Fitting a nanobody to a mixed polar and nonpolar site on TRAP

The site considered here on TRAP, a signal transduction protein from Staphylococcus, combines strand backbone, exposed leucines, an arginine and several glutamates. A binder must cover nonpolar surface while compensating polar groups for the water it displaces. All structures are computed, and each effect on binding is judged from a modelled interface rather than measured.

The target sequence is: MKFYITYGTYGYLNQIQLNNENHDLLIFSGNDQSVMIEETNGETIFQQPKKFRVLTRLGSISSDDFHTLISIPTTEDHKYQLEKKLENYLPHSEEYDGFNTYRLLKPLQSNIYKVLLGFSSRKAYEDYKKSSAFREHFSKEAVRPLAGSSSAHASYLEQFFYPISKED

The starting nanobody, numbered sequentially along its chain like the target, is: QVQLVESGGGLVRPGGSLRLSCAASGSGIIVLSMGWYRQAPGKQRELVARITKEGSTKYADSVKGRFTISRDNAKNAVYLQMNSLKPEDTAVYYCNAIIRYEIIDQYWGQGTQVTVSS

Backbone model:
């Protein structure tokens, strides 16, 4: 199972989606650009995607949900340790209202792991972010020992994926 | 390929008992967690009970003291003993498993109907 991410204008991504209805393509609104994702065992139709191997898959990804994509940087020396730390934790999503989606994504092209979390609302995400589970497993501080240099650790970030507005 | 097979549903009078069973099958699988969810008409699917490979359990408040989940790791099977059944327990019950095969993924059974009525 592979996971692909590409960015662009909504109009560009929407044309790709409409022309490839046999692919499971989801579009979201990001900070500066729209984002499209594809999760597949087959070949991607994206030209120059960000490429990942799915290590853990819980729940379905819905275009109606709020998502956060957490970038967790590491080094070649710490890559295995980080991967095992993340892989050994299974989120208990049923304990958190509106926590619907979890993906652990191994990079194929870099040393930046991704965690995708999906929620029914931004509020549900904010409530989860306050939990000890988030702090212990996904926070910047929790992963700091495996980031390597201070400059690599500064590459930790969260990107927000919002549902596309239906009024447009 | 991974399959979940559920059994044990049916019709029962209030105060009665049922036992649900679910077994996971597939070559080279490791079953990390198994549980039961239920969905009544017009309601969202909800957790009933879950048990980990290590034996830790979690129950919905509405079933505590009446339902017991247990696991047979050698058979990759989970069981739900449902006692003191109430009309409010009427739902389709779904087996769910978190399984490492090639990746860690979630699998659902087809569902079994439990009906509690006089």
């Amino acid at each position: 199972m592979k996971f692909y991410i590409t960015y662009g204008t909504y109009g560009y991504l929407n044309q790709i989606q409409l022309n490839n209805e046999n692919h499971d393509l989801l579009i979201f609104s990001g900070n500066d650009q729209s984002v499209m994702i594809e999760e597949t065992n087959g070949e991607t139709i994206f030209q120059q995607p960000k490429k990942f191997r799915v290590l853990t898959r819980l729940g379905s990804i819905s275009s109606d949900d709020f998502h956060t994509l957490i970038s967790i940087p590491t080094t070649e020396d710490h890559k295995y340790q980080l991967e095992k730390k993340l892989e050994n934790y299974l989120p208990h999503s049923e304990e958190y209202d509106g926590f619907n989606t979890y993906r652990l994504l191994k990079p194929l092209q870099s040393n930046i792991y991704k965690v995708l979390l999906g929620f029914s609302s931004r509020k549900a995400y904010e409530d989860y972010k306050k939990s000890s589970a988030f702090r212990e497993h996904f926070s910047k501080e929790a992963v700091r020992p495996l980031a390597g240099s201070s400059s690599a650790h500064a590459s930790y970030l969260e990107q927000f994926f919002y549902p596309i507005s239906k009024e447009d | 390929q991974v399959q979940l097979v559920e059994s044990g549903g049916g019709l029962v009078r209030p105060g009665g008992s049922l036992r649900l069973s679910c077994a996971a099958s597939g070559s080279g699988i490791i079953v990390l967690s198994m549980g039961w969810y239920r969905q009544a008409p017009g309601k969202q699917r909800e957790l009933v009970a879950r048990i980990t490979k290590e034996g830790s359990t979690k129950y919905a408040d509405s079933v505590k003291g009446r339902f017991t989940i247990s696991r047979d790791n050698a058979k990759n099977a989970v069981y739900l003993q449902m006692n003191s059944l109430k009309p409010e327990d009427t739902a389709v019950y779904y087996c769910n498993a978190i399984i490492r095969y090639e990746i860690i993924d979630q699998y659902w059974g087809q569902g079994t109907q439990v009906t509690v009525s006089s």

In the starting model, Ile104 of the binder's CDR3 loop makes backbone hydrogen bonds with target Leu55 and Arg57, and rests against Thr56 and Leu90. Nearby, binder Arg100 and Asp105 form salt bridges with target Glu87 and Arg57, respectively. This design is the first running best, and each trial alters whichever design holds that place.

The swap Ile104Leu is predicted to bind far more loosely than the running best. The model no longer places the binder reliably, so new contacts cannot be read. Since the two side chains are equal in size and both nonpolar, isoleucine's shape probably matters beside target Thr56 and Leu90.

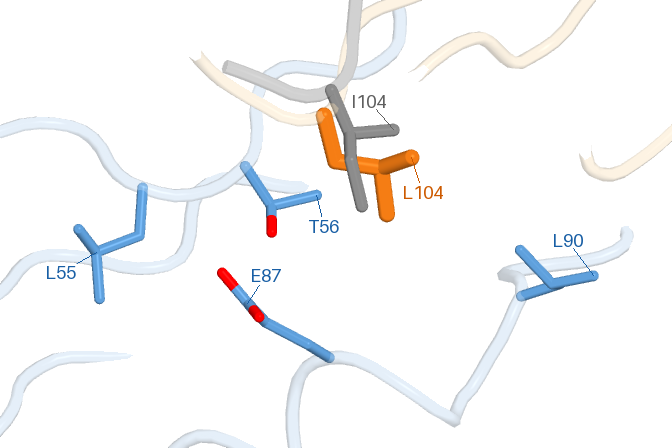
Ile104Leu is shown with the old side chain in gray, the new one in orange, and target Leu55, Thr56, Glu87 and Leu90 in blue. Throughout, dashed lines are the polar contacts of just the one model drawn; the text follows the consensus of the predictions, so the two can differ.

With Lys58Tyr/Ile103Val on the binder, predicted binding goes down. Previously Lys58 in CDR2 touched target Glu95, and Ile103 lay against target Val54 and Leu55; now the placement is uncertain. Either the lost positive charge or the shorter nonpolar chain could be responsible.

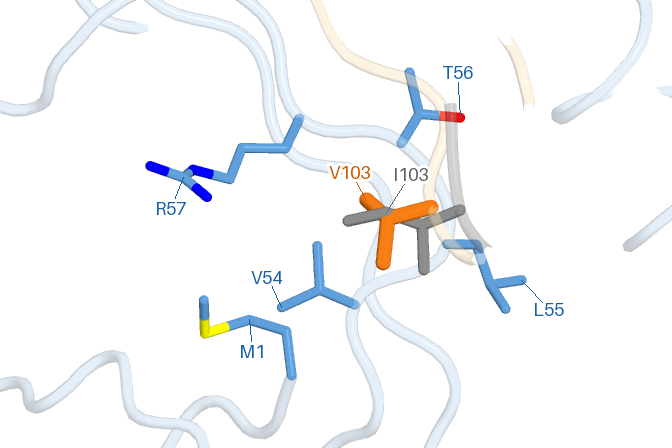
Ile103Val is shown near target Met1, Val54, Leu55, Thr56 and Arg57.

Set against the running best, Arg100Tyr roughly matches it in predicted binding. The salt bridge to target Glu87 disappears, and tyrosine finds no lasting partner. Binder Ile98 replaces Ile104 against target Leu90, while binder Gln106 gains a backbone hydrogen bond with target Arg57. These shifts may offset the loss, but the swap is not kept.

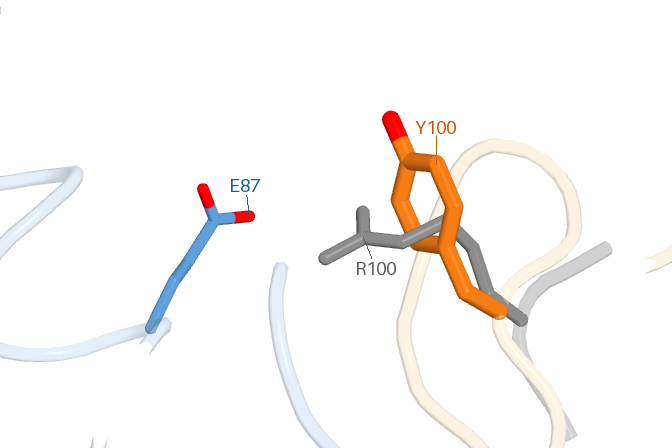
Arg100Tyr is shown beside target Glu87.

Ile104Val/Asp105Asn is expected to bind more loosely than the running best. The pair shortens the side chain facing target Leu90 and removes the charge paired with target Arg57. No dependable arrangement emerges, and the two effects cannot be separated.

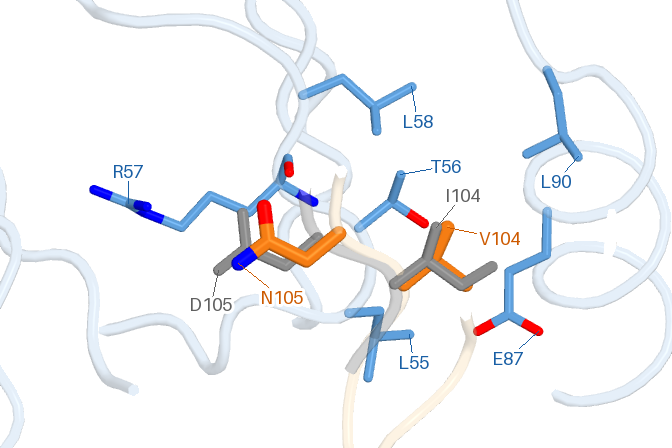
Ile104Val/Asp105Asn is shown with target Leu55, Thr56, Arg57 and Leu90.

Ile98Leu on the binder lowers predicted binding. The original CDR3 isoleucine lies against target Leu58, whereas the variant cannot be docked with confidence. Branching next to the backbone may help support the loop, though no new contacts are available to check this.

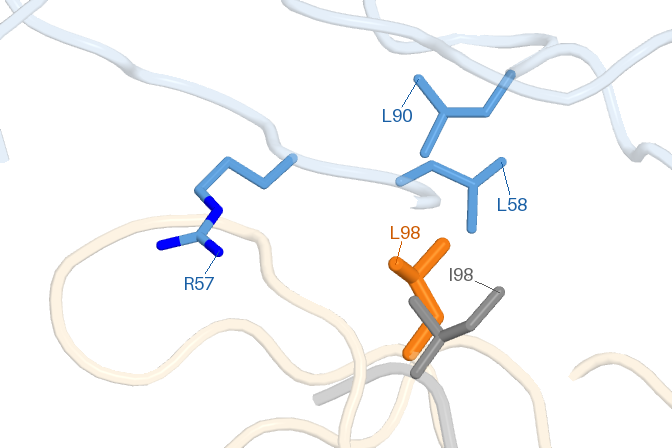
Ile98Leu is shown near target Arg57, Leu58 and Leu90.

Asp105Glu outperforms the running best in the prediction and is carried forward. Glutamate retains both the packing and the salt bridge with target Arg57, and binder Arg50 in CDR2 gains a salt bridge with target Glu94. The extra methylene may let the binder settle so that both pairs form.

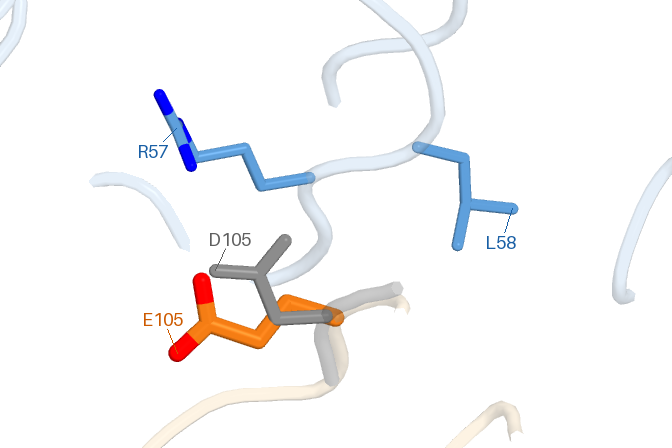
Asp105Glu is shown beside target Arg57 and Leu58.

Arg50Gln is modelled as looser than the running best. The salt bridge with target Glu94 gives way to a glancing contact, suggesting that the shorter, neutral glutamine engages this acidic patch poorly.

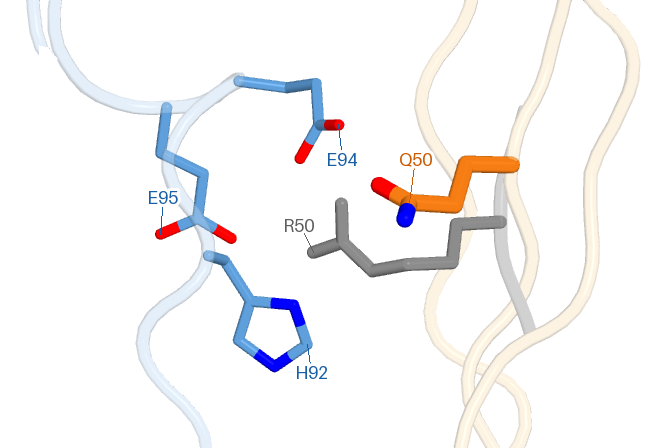
Arg50Gln is shown near target His92, Glu94 and Glu95.

With Leu32Tyr in the binder's CDR1, predicted binding stays flat, and leucine is retained. Both residues lie against target Leu90, so an aromatic ring appears tolerable here. The bridge from binder Arg50 to target Glu94 is lost without an evident net cost, which the contacts do not explain.

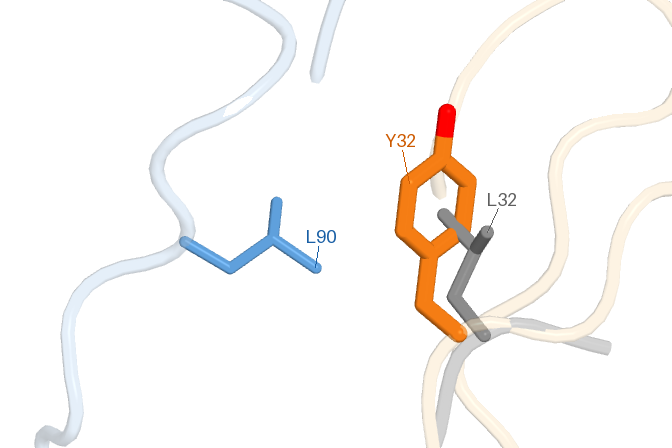
Leu32Tyr is shown beside target Leu90.

Arg50Tyr stands about level with the running best in computed binding and is not adopted. In place of the salt bridge, tyrosine leans on target Glu94 and hydrogen bonds to Glu95, while binder Ile104 loses contact with target Leu90. A neutral residue can apparently serve here if it still engages the glutamates.

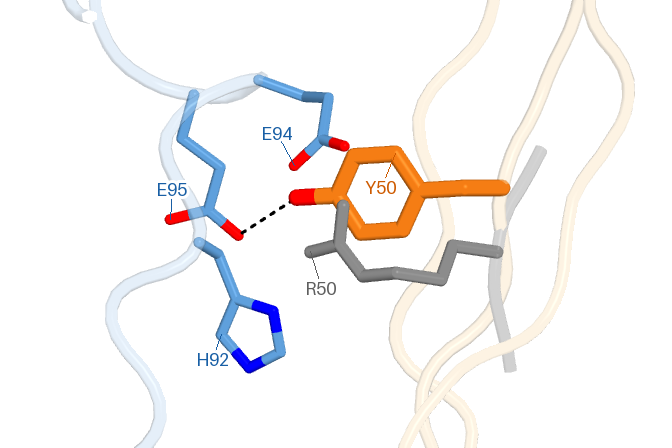
Arg50Tyr is shown near target His92, Glu94 and Glu95.

Ser33Glu is predicted to bind more tightly than the running best and joins Asp105Glu. In CDR1, serine only grazes target His92, whereas glutamate hydrogen bonds to it and lies against target Leu90. The added reach plausibly outweighs two lost contacts, binder Lys58 with target Glu95 and binder Ile104 with target Leu90.

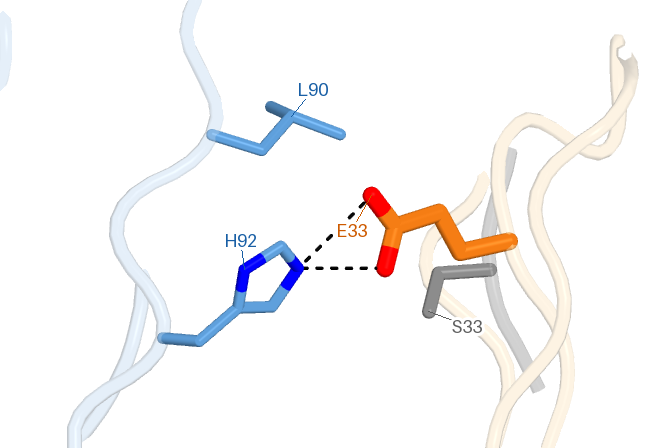
Ser33Glu is shown beside target Leu90 and His92.

With Tyr101Gly/Ile103Met on the binder, predicted binding rises, and both swaps are kept. Ile103 at this stage touches target Val54 and Arg57; methionine adds target Met1 and Leu55. Binder Ile104 regains target Leu90, although binder Glu105 loses its packing and salt bridge with target Arg57. Flexible methionine may spread better over this surface. Position 101 has no persistent target contact before or after, but glycine could change how the loop bends, so neither swap earns sole credit.

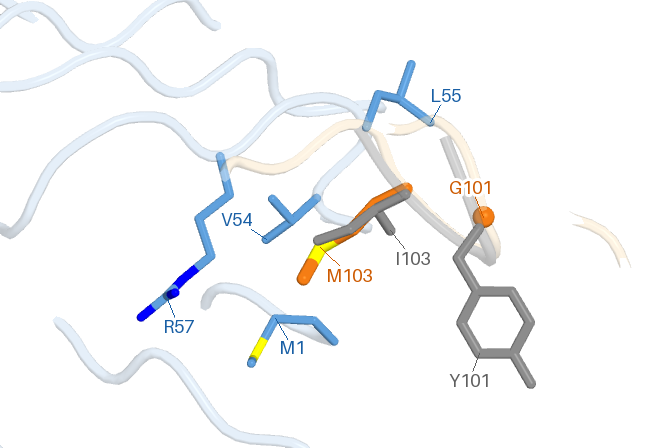
Tyr101Gly/Ile103Met is shown with target Met1, Val54, Leu55 and Arg57.

Ile104Lys is computed to underperform the running best. The backbone hydrogen bonds and contact with target Thr56 survive, lysine donates a hydrogen bond to the backbone of target Glu87, and binder Glu105 recovers its bridge to target Arg57. However, binder positions 104 and 32 both lose target Leu90. The polar gains seem not to repay the lost nonpolar packing.

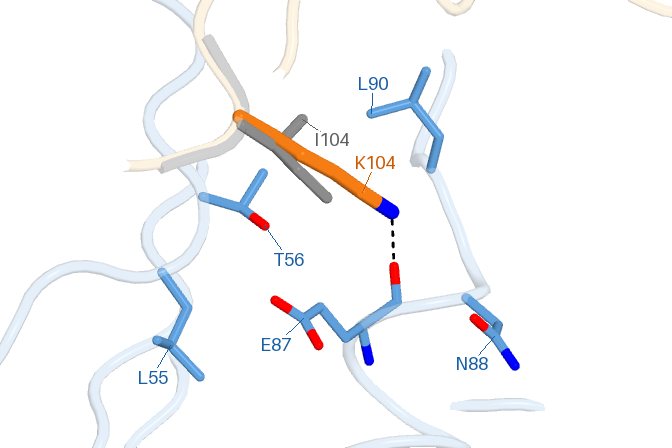
Ile104Lys is shown near target Leu55, Thr56, Glu87, Asn88 and Leu90.

Arg50Gln, tried on the updated running best, is expected to loosen binding. Arginine now bridges to both target Glu94 and Glu95, and also lies against and hydrogen bonds with target His92. Glutamine merely brushes His92 and Glu94, probably lacking the reach to maintain this network.

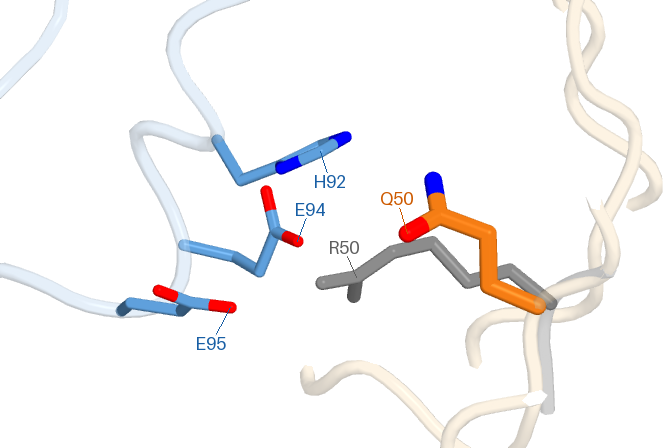
Arg50Gln is shown with target His92, Glu94 and Glu95.

Glu105Asp on the binder leaves predicted binding flat, so glutamate stays. Glutamate now only skims target Arg57 and Leu58, while aspartate restores packing and a salt bridge with Arg57. Binder Gln106 gains a hydrogen bond to the backbone of target Gly59, but binder Met103 loses target Arg57. The earlier advantage of glutamate thus appears to depend on its surroundings.

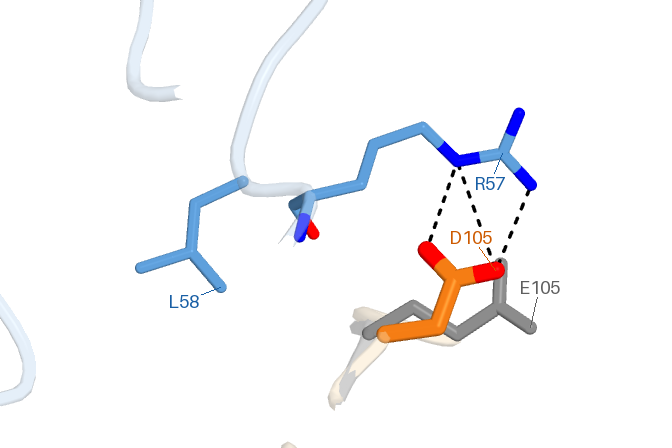
Glu105Asp is shown beside target Arg57 and Leu58.

Leu32Tyr/Ile104Glu falls far short of the running best in the prediction. Both original residues touch target Leu90, and the variant has no reliable placement. Because Leu32Tyr alone was tolerated earlier, suspicion falls on a negative charge near target Leu90 and Glu87, although this trial does not isolate it.

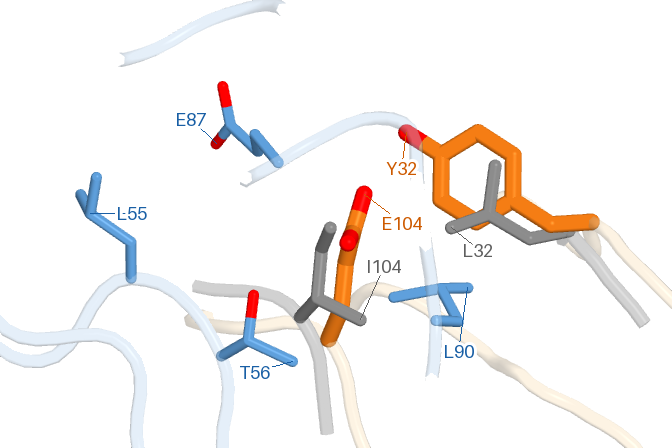
Leu32Tyr/Ile104Glu is shown with target Leu55, Thr56, Glu87 and Leu90.

Met103Val/Glu105Asp is modelled as looser than the running best. Valine touches target Val54 and Thr56, giving up methionine's contacts with target Met1, Leu55 and Arg57, and binder Ile104 loses target Leu90. Aspartate again bridges to target Arg57. Since Glu105Asp alone was neutral on this same design, the shorter side chain at 103 is the likely cause.

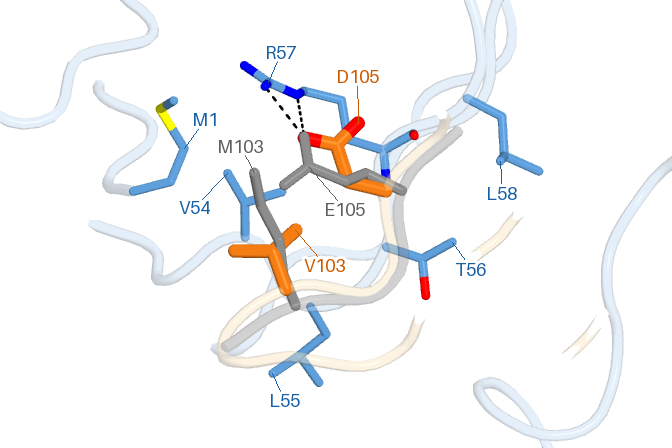
Met103Val/Glu105Asp is shown with target Met1, Val54, Leu55, Thr56, Arg57 and Leu58.

The best design overall carries Ser33Glu/Tyr101Gly/Ile103Met/Asp105Glu. It is predicted to bind far better than the starting nanobody, and its interface is modelled with confidence.

Its sequence is: QVQLVESGGGLVRPGGSLRLSCAASGSGIIVLEMGWYRQAPGKQRELVARITKEGSTKYADSVKGRFTISRDNAKNAVYLQMNSLKPEDTAVYYCNAIIRGEMIEQYWGQGTQVTVSS

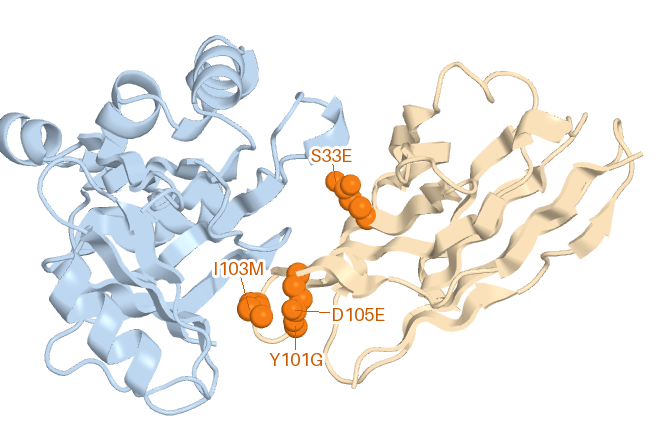
The whole final complex is shown with the target in pale blue, the binder in pale orange, and side chains that differ from the start as orange spheres.

The predictions favor a binder whose CDR3 pairs its backbone with target Leu55 and Arg57 and presents isoleucine at 104 to target Thr56 and Leu90. Binder Ile98 and Leu32 add nonpolar cover around that leucine, and methionine at 103, tested alongside glycine at 101, spreads across the strand. At the polar patch, they favor glutamate at 33 to reach target His92, and arginine at 50 to engage target Glu94 and Glu95, with tyrosine comparable in an earlier design. Either acidic residue serves at 105 in the final setting, and the salt bridge from binder Arg100 appears replaceable. The changes to avoid are leucine at 98 or 104, a charge at 104, valine at 103 and glutamine at 50.